Side-chain changes in a minibinder against an Eco47II family restriction endonuclease

The target, a bacterial Eco47II family restriction endonuclease: MRDYQLGFIDNQTIFDHVRQTVELYRTHISLREFNKNIIDPIKLTFDAKVYGKTLDEIIESESIRQIDKTNTNHIGYFHQNLFRYAGNGWEVPETGFDVVNEERHIFAYMVDFKNVPLYKLSRLQLQMNNKLLHDNESRCYIIDINNAGTFDDEWVMSNDDCALAHPRLRIASIKSFYDIVFGENSYDKLCKALPCILEDIA

The starting binder, 84 residues long: GDLEMEEKEILILLRRFRRFLRKLYGIKREVETGEFRLFDGSALTEDTAKRALGYVNEEIAEVEGDIAQLEQMLKEVRERIRAQ

A model of the two together, with the target as the first chain:
């Protein structure tokens, strides 16, 4: 097996994980075609009224969400389930937070901000604040799975309510969260190795 | 401190969820009175009104549950602040 020089994960493990993700992508076309036939115009109208969006905005968001939901779920699933191999107390629960480290008191949700409704973000914020209240050592993260920038900041939701920052309520890029889970530069190492891994699968 | 910050965040979330709930009851009223309009301007039929009520009632129940949770969290925070 080629050495992908990742350091934080075994070569066979990353190979198998990438291969499983590629297999999920190959079944995506059937799901995408199925989702086109299920778009409910009543739900679109209802959601637009509840969330204050125009028809074009809600149609674009819903069409992208249904097509990208499978792909974004696969990418979120890829990152999330890769964290199972980190060791050092990292876990991926079946319910609740998407990624946790109870020893380090870190609790995270992985979110596709392009497709998440505002109410769902507020429900996640509710659950994160519940954790902060009941574990005074906790740090709760909302992770932007589509953002490979570098940031780990206090999460301040901008809206017509007052802005409030809690030092343990965090927003981070997927790249910055890899630093937390696997160590410095781990996301970039994976991104550099990924073409080679994909080549070896083919 | 931390408890006072947590109280403020819970109050912000309560205000957001209560605003959401008011919007949902407004939409429910529109469906019940026959005022709800699809984007093409058409009114709901009897069958589609039933389905729309199903959607809004499910959302109302979820938001009411979330508000109840936030109210319990607020009560707990305030008790802990008084105990300081």
């Amino acid at each position: 097996m080629r050495d992908y020089q990742l350091g934080f994960i075994d070569n066979q493990t990353i190979f198998d994980h990438v291969r499983q993700t590629v297999e999920l992508y190959r079944t995506h076309i059937s799901l995408r075609e199925f989702n086109k036939n299920i778009i409910d115009p009543i739900k679109l109208t209802f959601d637009a009224k509840v969330y204050g969006k125009t028809l074009d905005e809600i149609i674009e968001s819903e069409s992208i969400r249904q097509i990208d939901k499978t792909n974004t779920n696969h990418i979120g699933y890829f990152h999330q389930n890769l964290f199972r191999y980190a060791g050092n107390g990292w876990e991926v629960p079946e319910t609740g937070f998407d990624v946790v480290n109870e020893e380090r008191h870190i609790f995270a949700y992985m979110v596709d901000f392009k497709n998440v409704p505002l109410y769902k973000l507020s429900r996640l914020q509710l659950q994160m604040n519940n954790k902060l209240l009941h574990d005074n050592e906790s740090r709760c993260y909302i992770i932007d799975i589509n953002n490979a920038g570098t940031f780990d900041d206090e999460w301040v939701m901008s809206n017509d309510d007052c802005a409030l920052a809690h030092p343990r309520l965090r927003i981070a890029s997927i790249k910055s969260f890899y630093d937390i889970v696997f160590g410095e530069n781990s996301y970039d190492k994976l991104c550099k190795a990924l073409p080679c891994i994909l080549e070896d699968i083919a | 401190g931390d408890l006072e910050m947590e109280e403020k965040e819970i109050l912000i979330l309560l205000r957001r969820f209560r605003r959401f709930l008011r919007k949902l009851y407004g939409i429910k009223r529109e469906v019940e009175t026959g005022e709800f309009r699809l984007f093409d301007g058409s009114a709901l039929t009897e069958d589609t009104a039933k389905r729309a009520l199903g959607y809004v009632n499910e959302e109302i129940a979820e938001v009411e549950g979330d508000i109840a949770q936030l109210e319990q969290m607020l009560k707990e925070v305030r008790e802990r602040i008084r105990a300081q």

The binder is two helices joined by a loop. The loop and its neighbouring turns cover target Ile42, Phe46, Lys49 and Val50. Both helices then follow the target helix running from Tyr119 to His134, and the first also reaches the strand and loop around target Leu164 and His166.

None of these binders has been made or assayed; all structures and binding effects are predictions. Each step is compared with the parent sequence, the best design up to that point, and only an improvement replaces it.

1. Binder Arg16 to His, in the first helix, is predicted to be neutral. Arginine's hydrogen bond to target Gln125 gives way to one from histidine to target Ser122, apparently an even trade. The parent sequence stays.

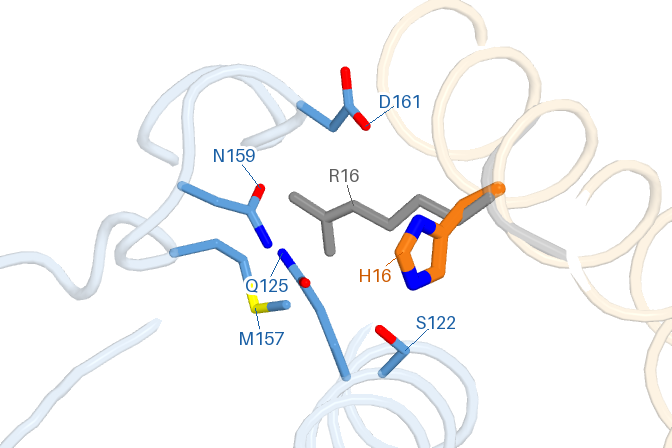
Arg16 to His, with the old side chain gray, the new one orange, and target residues including Ser122 and Gln125 blue. Only one of the repeated predictions is pictured each time, with dashes for its possible hydrogen bonds; the discussion ignores those that don't recur across predictions.

2. Binder Leu13 to Val, a turn earlier, brings a large predicted loss. Leucine rests against target Gln125 and Leu126, whereas the valine variant cannot be placed reliably on the target. Valine is shorter and less suited to helices, and either property could matter.

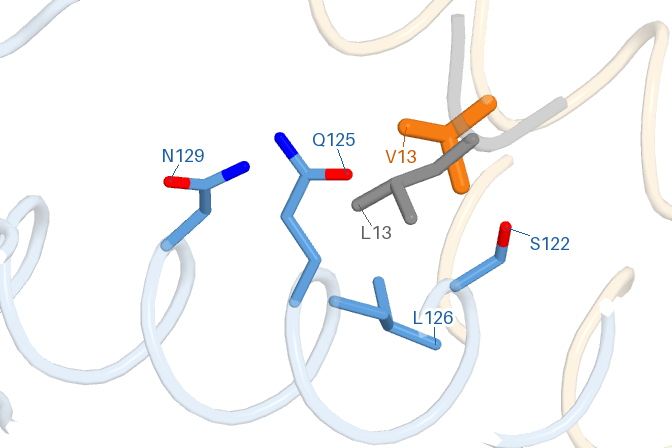
Leu13 to Val beside target Gln125 and Leu126.

3. Changing binder Lys8 to Met, Leu13 to Phe and Phe36 to Glu is expected to hurt badly. Position 8 has little contact either way. Phe13 adds target Asn129 and Leu164, but binder Gln69 loses target Leu126 and Gln127, perhaps through crowding. In the loop, Glu36 forms a salt bridge with target Lys49 but leaves Thr45. No single change can be blamed.

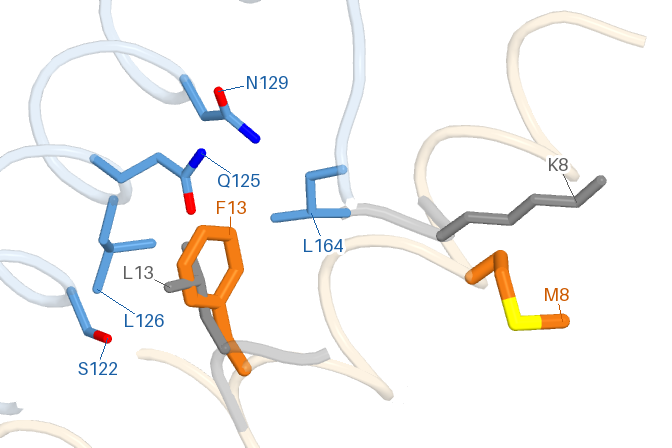
Leu13 to Phe and Lys8 to Met near target Leu126, Asn129 and Leu164.

4. Binder Asp2 to Tyr, at the start of the first helix, gives a large predicted loss. Aspartate only grazes target Arg168, and with tyrosine the binder's placement becomes uncertain. A negative charge may suit that neighbour, but so faint a contact hardly explains the result.

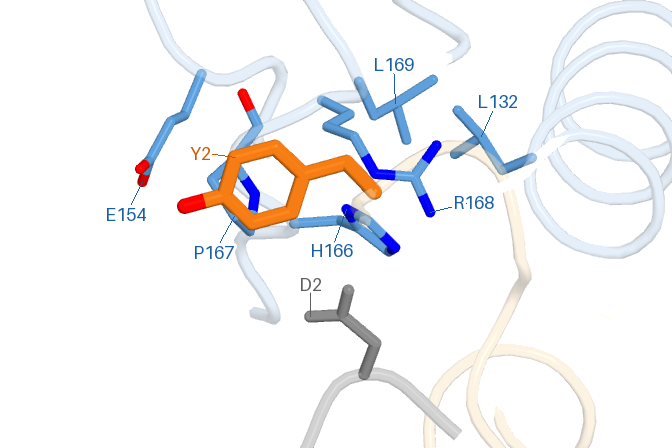
Asp2 to Tyr, overlaid on the parent's pose, near target His166, Pro167 and Arg168.

5. Binder Phe20 to Tyr with Thr48 to Glu is expected to help. Tyr20 keeps the ring against target Val50 and Tyr119, and Glu48, in the second helix, meets target Ile42 as threonine does. Both add polarity without changing partners, so the contacts leave the gain unexplained. The pair enters the parent sequence.

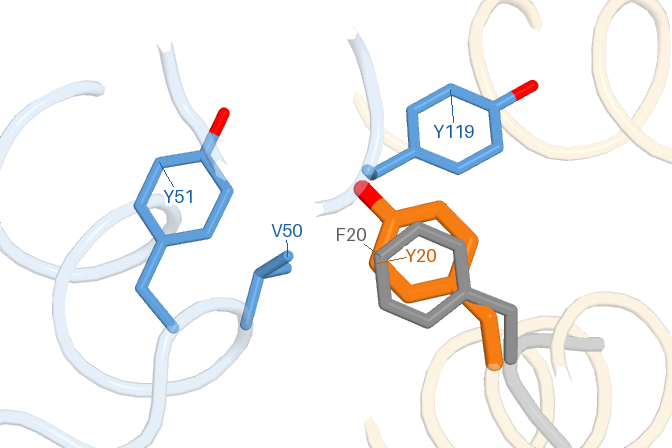
Phe20 to Tyr among target Val50, Tyr51 and Tyr119.

6. Binder Arg16 to Met is a predicted loss. In this parent, arginine hydrogen-bonds to target Gln125 and the Ser158 backbone, while methionine simply lies against target Asn159. The missing bonds may contribute, but need not be the whole explanation.

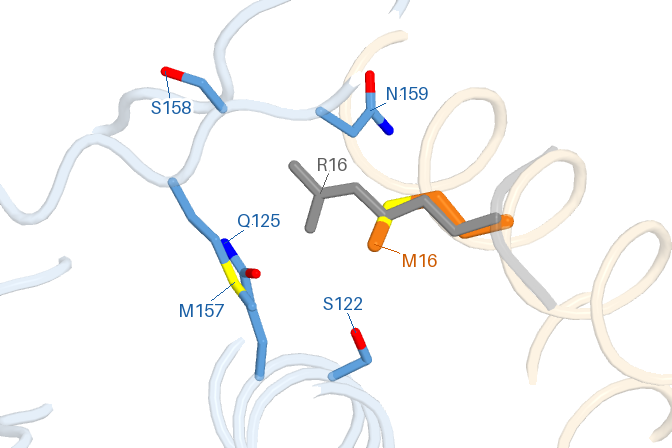
Arg16 to Met near target Gln125, Ser158 and Asn159.

7. Binder Ile27 to Glu, late in the first helix, is expected to hurt greatly. Isoleucine nestles among target Phe46, Lys49 and Val50; the variant has no dependable modelled arrangement. Despite the lysine, this patch is largely nonpolar, and burying a carboxylate there is probably costly.

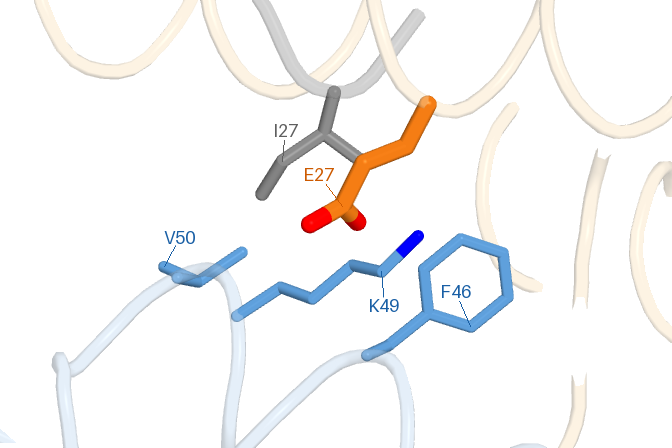
Ile27 to Glu beside target Phe46, Lys49 and Val50.

8. Together, binder Ile12 to Phe, Tyr20 to Leu and Ile27 to Leu produce a predicted loss. Phe12 spreads onto target Met157 and Ser158, and Leu27 keeps isoleucine's partners. Leu20 retains target Tyr119 but lets go of Val50. Losing that ring is a plausible cause, though it is not isolated.

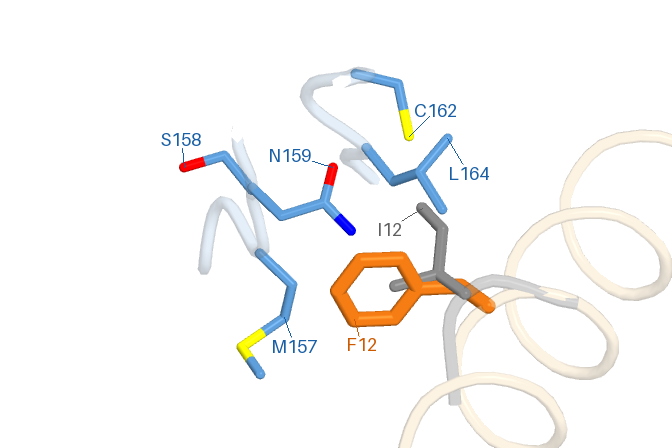
Ile12 to Phe near target Met157, Ser158, Asn159 and Leu164.

9. Binder Ile12 to Gln with Glu76 to Thr makes little predicted difference. Position 12 gives up its contacts with target Asn159 and Leu164. In the second helix, position 76 trades a hydrogen bond to target His134 for contact with Leu133. Neither original side chain seems essential, but the parent keeps both.

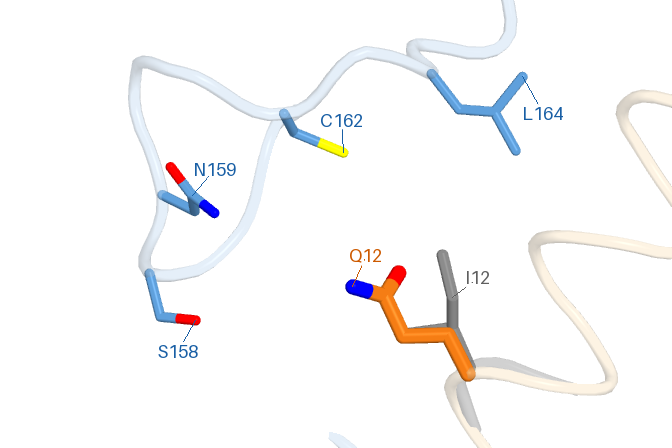
Ile12 to Gln near target Asn159, Cys162 and Leu164.

10. Binder Glu9 to Asn, in the first helix, yields a predicted gain. Glutamate lies against target Met157 and His166. Asparagine instead touches target Leu164 and hydrogen-bonds to Asn129 and the Ala165 backbone. A short, neutral amide, able both to donate and to accept, probably fits these partners better. Asn9 is carried forward.

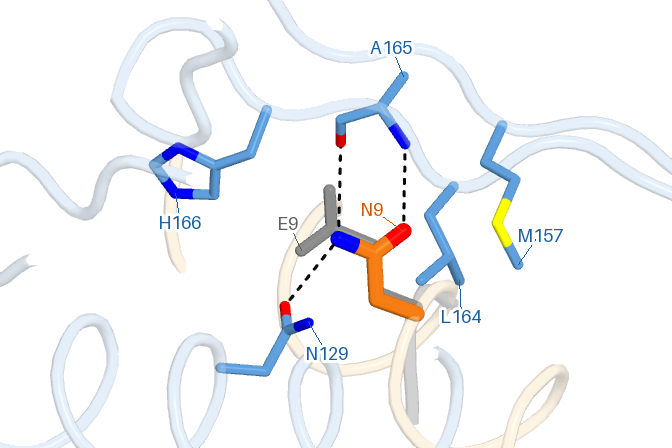
Glu9 to Asn among target Asn129, Leu164, Ala165 and His166.

11. Binder Arg80 to Lys, near the end of the second helix, is expected neither to help nor to hurt. Both long, positive side chains hydrogen-bond to the backbone of target Leu133, which probably makes them interchangeable. Arginine stays in the parent.

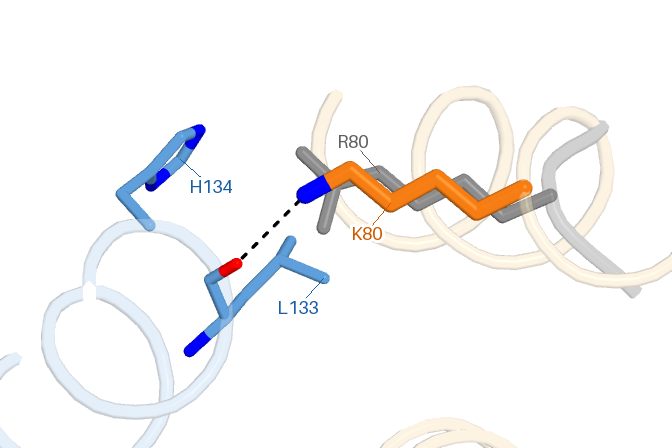
Arg80 to Lys beside target Leu133 and His134.

12. With binder Glu48 to Gln and Tyr55 to Arg, predicted binding holds level. Gln48 still meets target Ile42. Arg55 keeps target Lys43 but loses Ile42 and the hydrogen bond to Asp40, whose salt bridge to binder Arg51 also disappears. These polar links look dispensable, and the parent is unchanged.

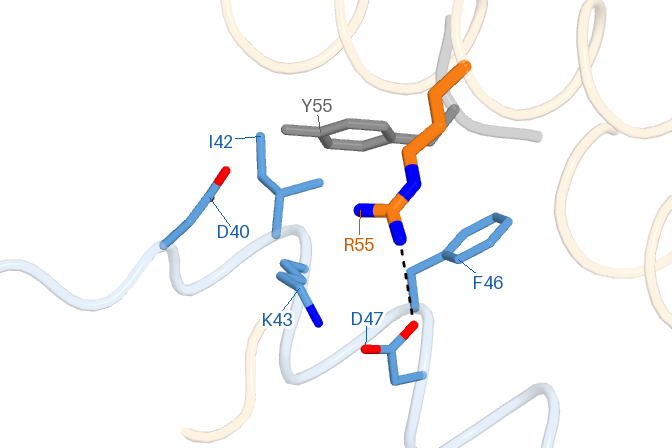
Tyr55 to Arg near target Asp40, Ile42 and Lys43.

13. Changing binder Met5 to Ile, Glu6 to Ile and Arg80 to Lys is expected to help. Ile5 keeps target His166 but leaves Pro167. Ile6 exchanges a salt bridge with target Arg168 and a hydrogen bond to His166 for nonpolar contact across Leu132, Leu133 and His166. Binder Asp2 now hydrogen-bonds to that histidine. Since Lys80 alone is neutral, the gain probably lies with one or both isoleucines, perhaps through better burial of the target leucines. All three changes join the parent sequence.

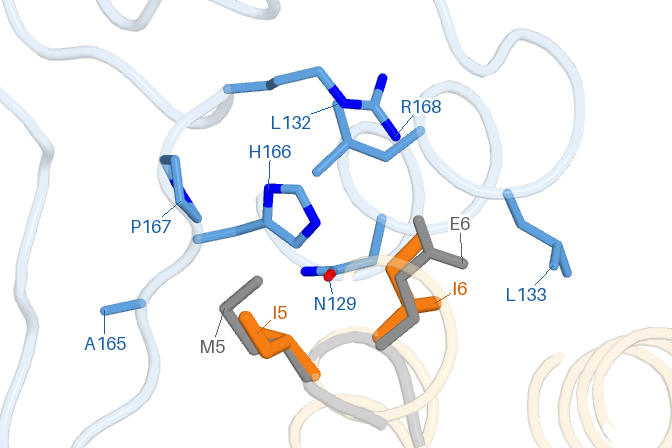
Glu6 to Ile and Met5 to Ile near target Leu132, Leu133 and His166.

14. Binder Arg16 to Leu with Glu48 to Phe leaves the prediction about the same. Leu16 drops the hydrogen bond to target Gln125 and leans on Asn159, while Phe48 stays against target Ile42. Methionine makes a similar trade in step 6 and fares worse, a difference these contacts do not explain. Neither change is kept.

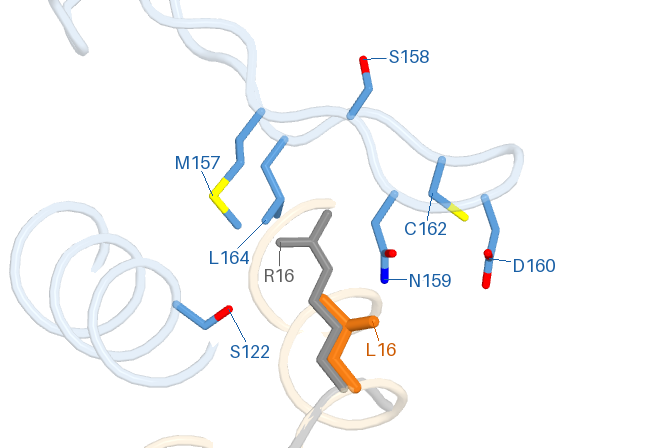
Arg16 to Leu near target Ser122, Met157 and Asn159.

15. Binder Arg15 to Lys, Arg16 to Glu and Glu48 to Ile have no clear predicted effect. Position 15 remains peripheral, and Ile48 still touches target Ile42. Glu16 hydrogen-bonds to target Ser122 and Asn159 in place of Gln125. These uncharged polar partners can plausibly accommodate either charge. The parent stands.

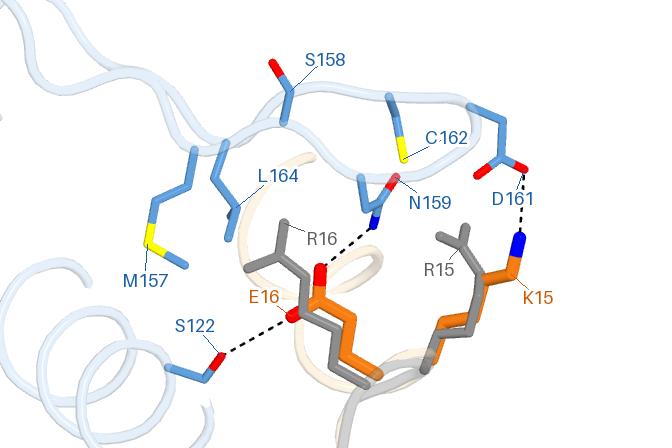
Arg16 to Glu and Arg15 to Lys near target Ser122, Asn159 and Cys162.

16. For binder Lys23 to Val, Arg37 to Tyr and Val63 to Phe, the expected result is a draw. Val23 still touches target Val50 but cannot reproduce lysine's bond to its backbone, and loop position 37 stays marginal. Phe63 adds target Arg123, while binder Phe17 and Asp66 lose interactions with target Tyr119. These effects may cancel, and nothing is carried forward.

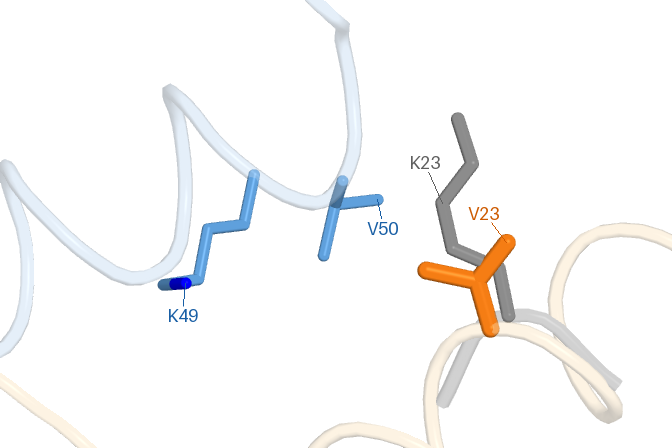
Lys23 to Val beside target Lys49 and Val50.

17. Binder Ala52 to Thr with Asp66 to Gly, both in the second helix, is predicted to be neutral. Position 52 only brushes target Ile42 either way. Glycine removes a hydrogen bond to target Tyr119 and a salt bridge with Arg123. Such bonds may do little more than repay the cost of shedding water. The parent is retained.

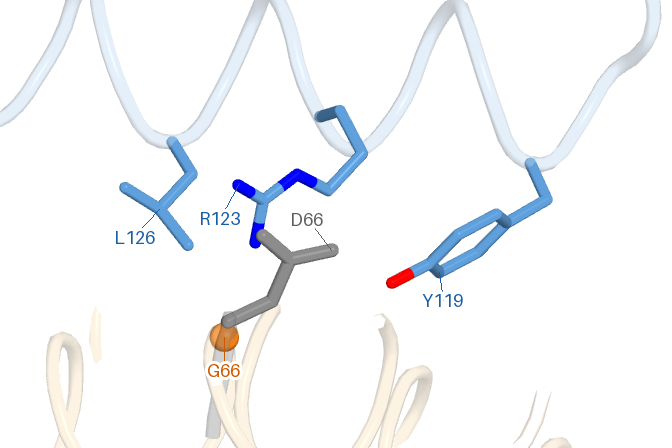
Asp66 to Gly near target Tyr119, Arg123 and Leu126.

The best design is the one from step 13, predicted to bind far better than the start. It carries Ile5, Ile6, Asn9, Tyr20, Glu48 and Lys80.

Its sequence: GDLEIIEKNILILLRRFRRYLRKLYGIKREVETGEFRLFDGSALTEDEAKRALGYVNEEIAEVEGDIAQLEQMLKEVREKIRAQ

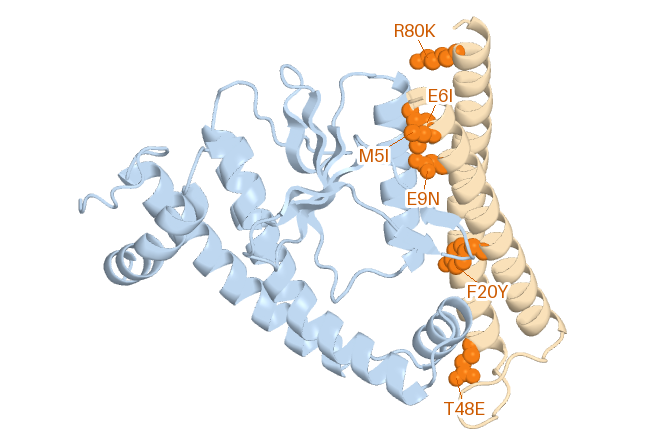
The whole final complex, with the target pale blue, the binder pale orange, and side chains that differ from the start as orange spheres.

For this target, the predictions favor a closely fitted, mostly nonpolar face on the binder's first helix. The clearest cases are Leu13 against target Gln125 and Leu126, and Ile27 against target Phe46 and Val50. At binder position 9 they favor a short amide that bonds to target Asn129 and the Ala165 backbone. Evidence from combined changes also supports isoleucines at binder positions 5 and 6, near target His166, and tyrosine at 20, spanning target Val50 and Tyr119.

The predictions argue against shortening binder Leu13 to valine, putting glutamate at 27, or replacing Asp2 with tyrosine. Phenylalanine at 13 and glutamate at 36 are suspect, though seen only in combination. Binder position 16 tolerates several side chains, with methionine the exception. Position 48 appears permissive, and the polar contacts of binder positions 55, 66 and 76 look replaceable, so the fit of the first helix deserves attention first.